Sequential Mutation of an Antibody Fv Against a YdcH Family Protein from Thioclava

The target was a YdcH family protein from Thioclava, and the sequence used may be only one domain of it. The binder was an antibody Fv, a paired heavy-chain and light-chain variable domain. All structures and binding outcomes described here were computed; none was measured in the laboratory.

Target sequence: MTEHLHTLSVEFPAYRVQLRELKAADPHAARLMEEYEAINEQVQRAMEGVQPIEALAEVDLRKKRAMLKDQIARALAQEVTAA

Starting design: VH: QVQLPESGPRLVKPSETLSLTCSVSGESVSSSKYDWTWIRQHPGKGLEWIGNIKHDGSTNYSPSLKTRLTISIDTSKNQFYLRLNSATAADTAVYYCAREQLYKRKSGTLLAVTDVWGQGTTVTVSS VL: DIVMTQSPLSLPVTPGEPASISCRSSQSIDESNLNRHVDWYLQKPGQSPQLLIYLAPRRASGVPDRFSGSGSGTYFTLKISRVEAEDVGVYYCMQSDGTLYTFGQGTKVEIK

Structure prediction before any mutation:
Amino acid sequence: MTEHLHTLSVEFPAYRVQLRELKAADPHAARLMEEYEAINEQVQRAMEGVQPIEALAEVDLRKKRAMLKDQIARALAQEVTAA
Amino acid sequence: QVQLPESGPRLVKPSETLSLTCSVSGESVSSSKYDWTWIRQHPGKGLEWIGNIKHDGSTNYSPSLKTRLTISIDTSKNQFYLRLNSATAADTAVYYCAREQLYKRKSGTLLAVTDVWGQGTTVTVSS
Amino acid sequence: DIVMTQSPLSLPVTPGEPASISCRSSQSIDESNLNRHVDWYLQKPGQSPQLLIYLAPRRASGVPDRFSGSGSGTYFTLKISRVEAEDVGVYYCMQSDGTLYTFGQGTKVEIK
Repeated sequence: MTEHLHTLSVEFPAYRVQLRELKAADPHAARLMEEYEAINEQVQRAMEGVQPIEALAEVDLRKKRAMLKDQIARALAQEVTAA
Repeated sequence: QVQLPESGPRLVKPSETLSLTCSVSGESVSSSKYDWTWIRQHPGKGLEWIGNIKHDGSTNYSPSLKTRLTISIDTSKNQFYLRLNSATAADTAVYYCAREQLYKRKSGTLLAVTDVWGQGTTVTVSS
Repeated sequence: DIVMTQSPLSLPVTPGEPASISCRSSQSIDESNLNRHVDWYLQKPGQSPQLLIYLAPRRASGVPDRFSGSGSGTYFTLKISRVEAEDVGVYYCMQSDGTLYTFGQGTKVEIK
């Protein structure tokens, strides 16, 4: 149940406002978030059996999802600075 | 190190004006990095925000107090002030002054966080 | 105006066990106003309040990592993974939109 909910709001529950603001203000972060959501949808479809893929390909998608999550976390850490 | 001692009369008679001073050291009240705020705590109760003043002199006041409330700043003395007119027993509280550190999102949105508090001063409104 | 409602109001704890405090806002914090945020404060007995969590979930300087904040929309949580005796006091959530600041009622944490 929780596995198919790897959305950014689930993965960064305390950063919902910051994610929205960052996406609107930072085109690079927006591309990362869009790519993350696209890859997460592919992984969820594979896990549910809707669109089966080869096991090594699923591993590669999960690795890329984790890499994108790390990049988004780094962007979130820099989203707010002391004035 | 920033310090924010509160001072003023500890006893105020009903209908008179409650007046407090926050003397800021370690920072300038005119710095664009900070806003300055008053918060109070009634006996045995929780925290209540009163209002703030920005370095440019603009203010925001709690709706419940705004008709009686004036917050002002004196950059030459590095102080800011609370005046609450027509005091009643309901104004008896510990009064805190505090600093708000400003933050900026990448979008340009400004956010204020109350990060440094004074020690508090008790004001009693009693006949 | 936004009302912040804390639960529980009294929280007796055993040292070493987890604790959780919630704060519910009467309006969504993250739907219509990007300058809205939630902060958490601890007032230890006889002391002024101190900042614990700012622009949730960020921890203030010197705050141990056993404290964490989370939440969005109308529901926010402060968790203590392992309560220590020094954690007693009253915890407050606070919402700000830059012009109006609202505290929750406070949650008194004490050793049972």

Residues are numbered sequentially along each chain. The starting design had no reliable predicted placement on the target, so none of its contacts could be described with confidence. Its heavy-chain CDR-H3 carried a basic run, Lys104, Arg105 and Lys106, while its light-chain CDR-L2 included Leu55, Ala56, Pro57 and Arg58. The target is rich in glutamate. Each design below carried one mutation and was compared with the parent sequence, meaning the best design up to that point.

1. The first design carried heavy-chain Lys106→Tyr, in CDR-H3. With this mutation adopted, the target was predicted to be held more weakly, and the parent sequence was kept. Neither lysine nor tyrosine had a dependable pose, so no contact accounts for the result. Loss of a positive charge facing a glutamate-rich target may have contributed.

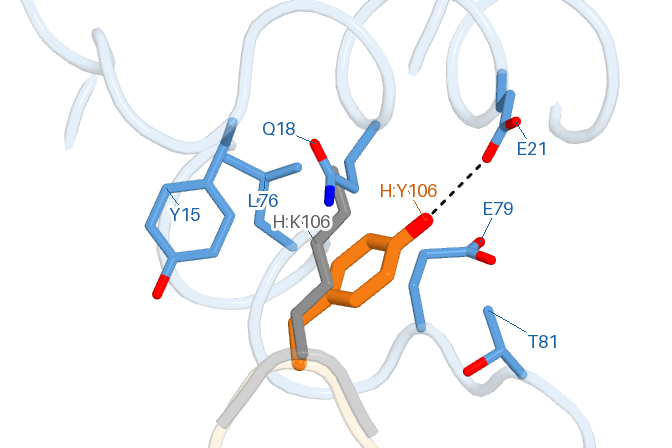
Heavy-chain Lys106→Tyr, with the old side chain in gray, the new one in orange and target residues, including Gln18, Glu21 and Glu79, in blue; the old binder is laid onto the new pose. Each close-up shows one of several predicted models, with close polar atoms joined by dashes; some don't hold up in repeat predictions, and the text doesn't count them.

2. The second design carried heavy-chain Arg105→Leu, the neighbouring CDR-H3 position. Following this mutation, the complex with the target was predicted to be less stable, and the parent sequence was unchanged. Again, neither version was placed confidently. The exchange replaced a long, charged side chain with a shorter, greasy one, and the missing charge is a plausible but unproven reason.

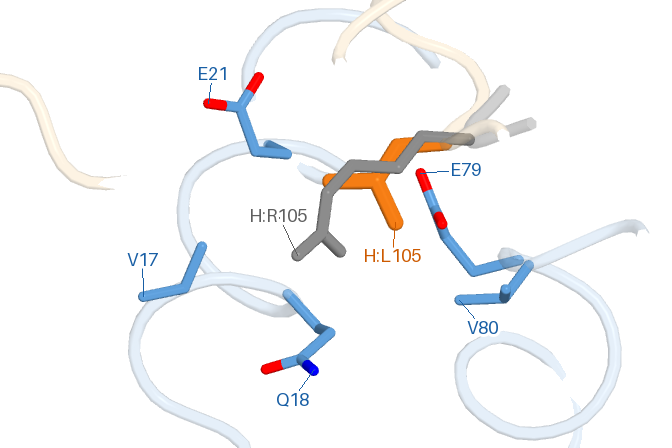
Heavy-chain Arg105→Leu, drawn with target residues Val17, Gln18, Glu21, Glu79 and Val80.

3. The third design carried light-chain Ala56→Asp, in CDR-L2. The complex between the target and this variant was predicted to bind about as tightly as the parent sequence, which was retained. Ala56 had no trustworthy pose, and Asp56 only grazed target Gln18. So slight a contact gives little reason to expect a change, although the uncertain starting pose limits the comparison.

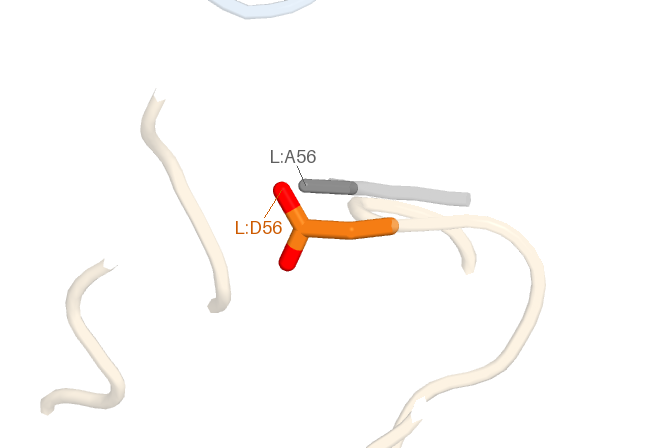
Light-chain Ala56→Asp, with no target residue close enough to be drawn.

4. The fourth design carried light-chain Leu34→Asn, in CDR-L1. With this mutation adopted, the target was predicted to be held about equally tightly, and the parent sequence stayed in place. The mutation exchanged a hydrophobic side chain for a polar one, but neither residue could be placed reliably against the target. The contacts therefore leave the similarity unexplained.

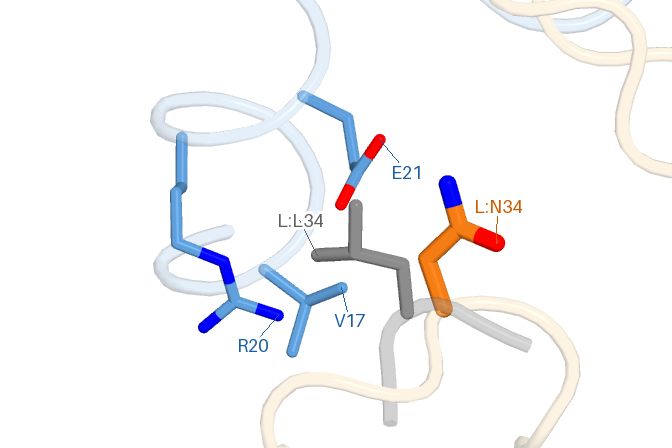
Light-chain Leu34→Asn, drawn with target residues Val17, Arg20 and Glu21.

5. The fifth design carried light-chain Leu55→Tyr, in CDR-L2. Following this mutation, the complex with the target was predicted to be more stable, and the variant became the parent sequence. Leu55 had no confident contacts, whereas Tyr55 lay against target Gln18 and Val80 and hydrogen-bonded to target Glu21 and Glu79. Tyrosine probably suited this mixed surface because it combines an aromatic ring with a polar hydroxyl, which leucine lacks.

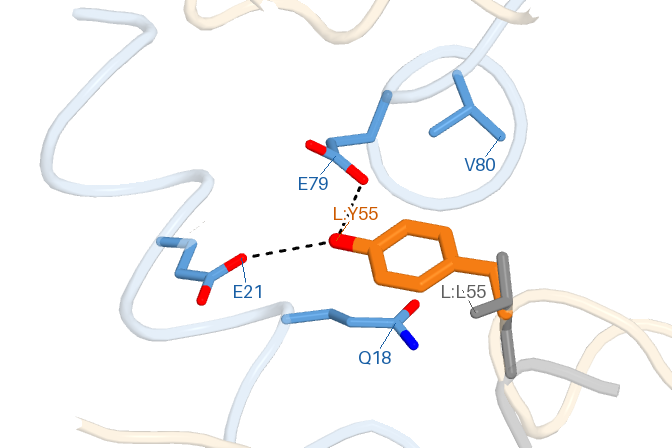
Light-chain Leu55→Tyr, drawn with target residues Gln18, Glu21, Glu79 and Val80.

6. The sixth design returned to CDR-H3 with heavy-chain Lys106→Pro. The complex between the target and this variant was predicted to bind much less tightly than the parent sequence, which was kept. In the parent, Lys106 lay against target Leu22 and Glu79, and its backbone hydrogen-bonded to the backbone of Glu79. With Pro106, no confident placement remained. Proline has a constrained backbone and no positive charge, so it was probably a poor substitute here.

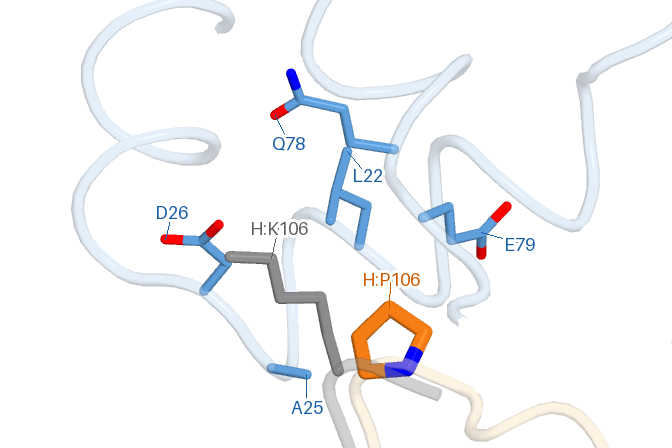
Heavy-chain Lys106→Pro, drawn with target residues Leu22, Ala25, Asp26, Gln78 and Glu79.

7. The seventh design carried light-chain Arg58→Tyr, in CDR-L2. With this mutation adopted, the target was predicted to be held more tightly, and the variant became the parent sequence. Arg58 had formed a salt bridge with target Glu79, touched Val80 and hydrogen-bonded to the backbone of Leu76. Tyr58 gave up the salt bridge but kept the other two contacts and added Tyr15 and Gln18. Elsewhere, heavy-chain Arg105 gained contact with target Glu21, while light-chain Tyr55 lost its hydrogen bond there. The broader aromatic contact may have outweighed the lost charge pairing.

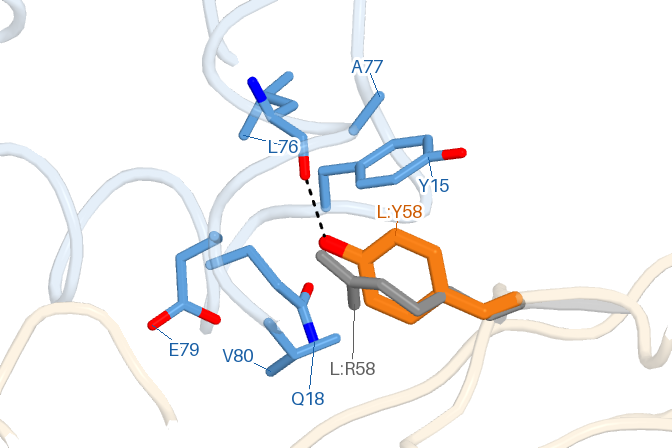
Light-chain Arg58→Tyr, drawn with target residues Tyr15, Gln18, Leu76, Ala77, Glu79 and Val80.

8. The eighth design carried light-chain Leu100→Ser, in CDR-L3. Following this mutation, the complex with the target was predicted to be about equally stable, and the parent sequence was unchanged. Neither the hydrophobic leucine nor the small, polar serine made a lasting contact with the target. The position therefore appeared to lie outside the working interface, which would fit the small effect.

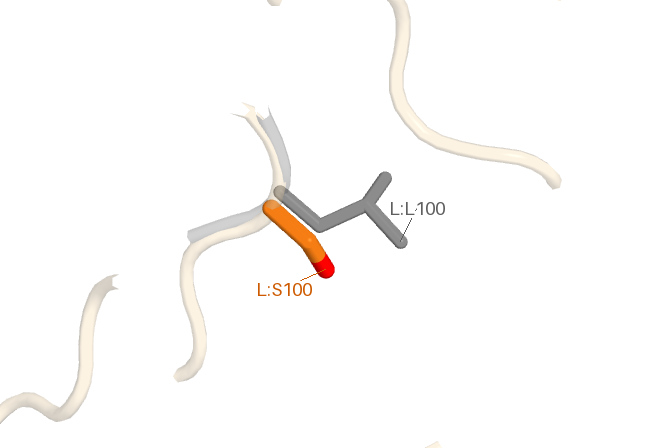
Light-chain Leu100→Ser, with no target residue close enough to be drawn.

9. The ninth design carried heavy-chain Lys106→Asn, in CDR-H3. The complex between the target and this variant was predicted to bind much less tightly than the parent sequence, which was retained. Asn106 kept the backbone pairing with target Glu79 and still touched that residue, but contact with Leu22 disappeared. Light-chain Tyr55 also lost its hydrogen bond to Glu79 and its packing there. Asparagine is shorter than lysine and uncharged, which probably made it a weaker partner for this acidic, partly hydrophobic spot.

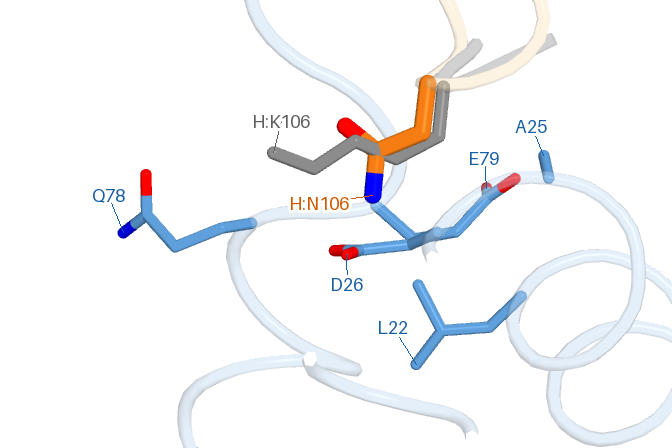
Heavy-chain Lys106→Asn, drawn with target residues Leu22, Ala25, Asp26, Gln78 and Glu79.

10. The tenth design carried light-chain Ser32→Asn, in CDR-L1. With this mutation adopted, the target was predicted to be held about equally tightly, and the parent sequence was kept. Ser32 had only marginal contact with target Arg20 and Glu21, and Asn32 had no lasting contact at all. With so little interaction to lose, a small effect is unsurprising.

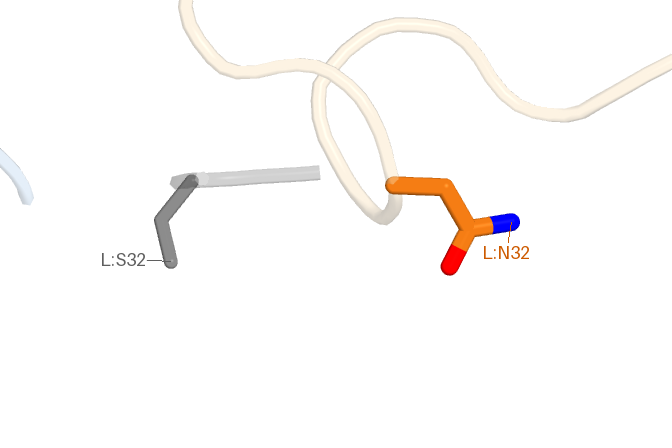
Light-chain Ser32→Asn, with the old binder laid onto the new pose and no target residue close enough to be drawn.

11. The eleventh design carried light-chain Ala56→Val, in CDR-L2. Following this mutation, the complex with the target was predicted to be more stable, and the variant became the parent sequence. Ala56 had made no lasting contact, whereas the backbone of Val56 hydrogen-bonded to target Gln18. In exchange, the backbone of Tyr55 lost its own hydrogen bond to Gln18, and Pro57 no longer touched that residue. These changes largely offset one another and do not clearly explain the gain.

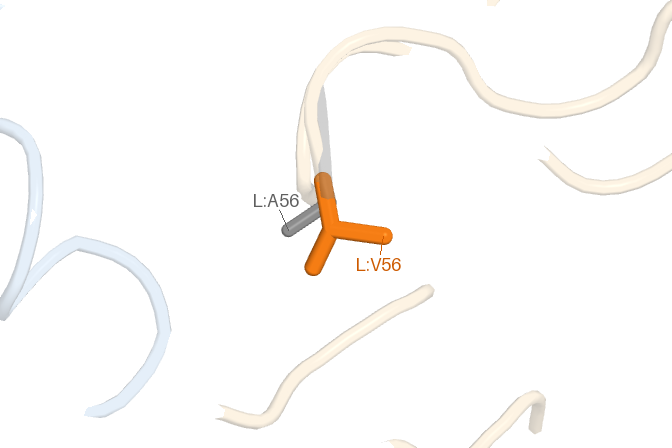
Light-chain Ala56→Val, with no target residue close enough to be drawn.

12. The twelfth design carried light-chain Tyr58→Arg, restoring the original CDR-L2 residue. The complex between the target and this variant was predicted to bind much less tightly than the parent sequence, which stayed in place. Arg58 recovered the salt bridge with target Glu79 and kept contact with Val80, but lost Tyr15, Gln18 and the hydrogen bond to the Leu76 backbone. Heavy-chain Lys106 gained a salt bridge with target Asp26, yet light-chain Tyr55 lost its contacts with Glu79, and the Asp30 backbone lost its hydrogen bond to Arg20. Added charge pairing apparently did not replace the aromatic contact.

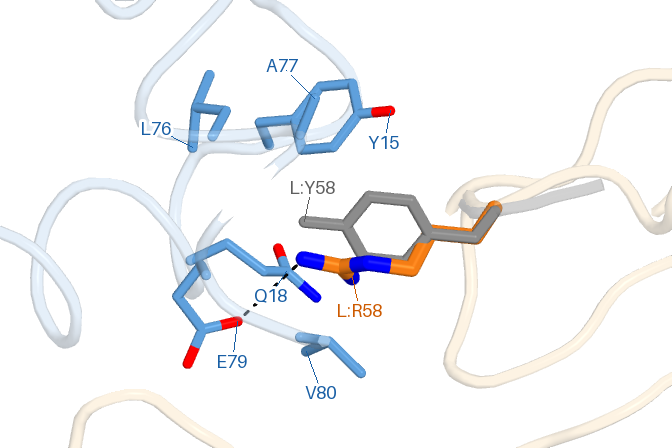
Light-chain Tyr58→Arg, drawn with target residues Tyr15, Gln18, Leu76, Ala77, Glu79 and Val80.

13. The thirteenth design carried light-chain Val56→Thr, in CDR-L2. With this mutation adopted, the target was predicted to be held more weakly, and the parent sequence was retained. The backbone hydrogen bond from Val56 to target Gln18 was lost, and Thr56 made only fleeting contact with Ala14 and Gln18. Tyr55 regained a backbone hydrogen bond to Gln18, and Pro57 touched it again. Threonine resembles valine in size but is more polar, which may have been less favourable here.

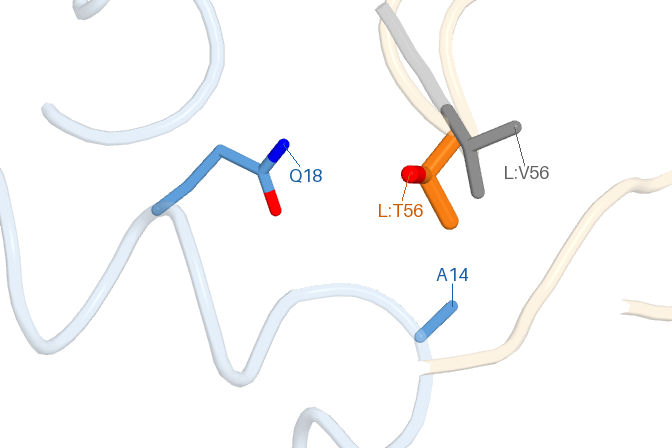
Light-chain Val56→Thr, drawn with target residues Ala14 and Gln18.

14. The fourteenth design carried light-chain Ser32→Thr, in CDR-L1. Following this mutation, the complex with the target was predicted to be about equally stable, and the parent sequence was unchanged. Both residues touched target Arg20 and Glu21 only lightly. The extra methyl group of threonine evidently created no substantial new contact, consistent with the similar outcome.

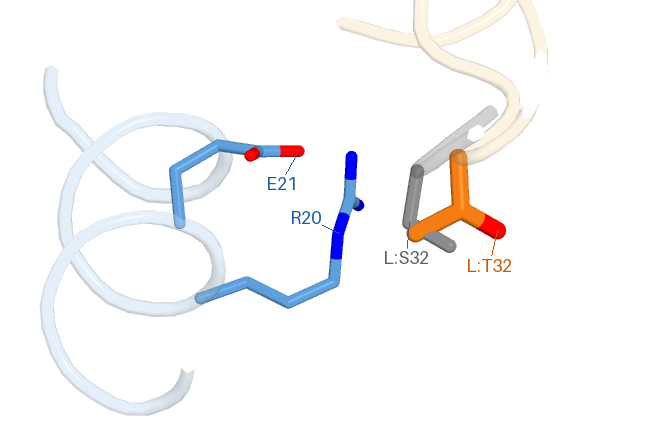
Light-chain Ser32→Thr, drawn with target residues Arg20 and Glu21.

15. The fifteenth design carried light-chain Tyr58→Ser, in CDR-L2. The complex between the target and this variant was predicted to bind much less tightly than the parent sequence, which was kept. Tyr58 had covered target Tyr15, Gln18 and Val80 and hydrogen-bonded to the Leu76 backbone; Ser58 merely brushed Gln18. The backbone hydrogen bond to Gln18 also shifted from Val56 to Tyr55. Serine has a hydroxyl but no ring, so its small size probably left much of this surface uncovered.

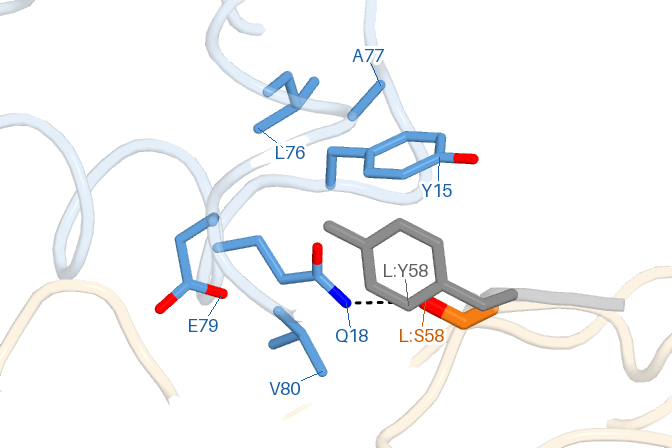
Light-chain Tyr58→Ser, drawn with target residues Tyr15, Gln18, Leu76, Ala77, Glu79 and Val80.

The best design overall was the eleventh, which combined light-chain Leu55→Tyr, Arg58→Tyr and Ala56→Val. It was predicted to bind far better than the starting design, and its modelled interface was confident.

Final design: VH: QVQLPESGPRLVKPSETLSLTCSVSGESVSSSKYDWTWIRQHPGKGLEWIGNIKHDGSTNYSPSLKTRLTISIDTSKNQFYLRLNSATAADTAVYYCAREQLYKRKSGTLLAVTDVWGQGTTVTVSS VL: DIVMTQSPLSLPVTPGEPASISCRSSQSIDESNLNRHVDWYLQKPGQSPQLLIYYVPYRASGVPDRFSGSGSGTYFTLKISRVEAEDVGVYYCMQSDGTLYTFGQGTKVEIK

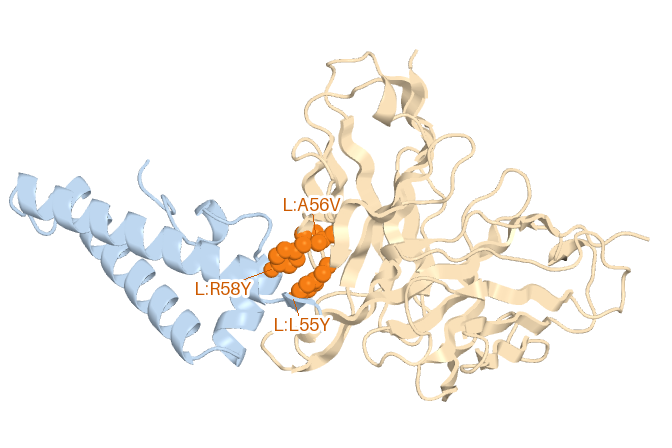
The whole final complex, with the target in pale blue, the binder in pale orange and the side chains that differ from the start as orange spheres.

The predictions favoured a binder that joins light-chain CDR-L2 to heavy-chain CDR-H3 across the target's Tyr15 to Leu22 and Leu76 to Ala83 segments. In CDR-L2, position 58 favoured a tyrosine: arginine and serine were both predicted to be much worse, so neither charge nor a small hydroxyl sufficed. Tyrosine was also preferred to leucine at position 55, where it met target Gln18, Glu79 and Val80. At position 56, valine was preferred to alanine and threonine, for reasons the contacts leave open; aspartate offered no clear gain over alanine when tested in the starting design.

In CDR-H3, the predictions favoured keeping Lys106, beside target Leu22 and Glu79, since tyrosine, proline and asparagine all fared worse. They also favoured keeping Arg105, which formed a salt bridge with target Glu21 in the final model, although leucine was tested there only before a reliable pose existed. The backbones of heavy-chain Leu102 and Lys104 paired with target Ala83 and Thr81, and Tyr103 covered the same edge, but these three positions were never varied. Light-chain positions 32, 34 and 100 tolerated the few changes tried and seemed less promising places to seek improvement. Overall, the predictions advise against removing the CDR-H3 positive charges or shrinking the CDR-L2 aromatic surface.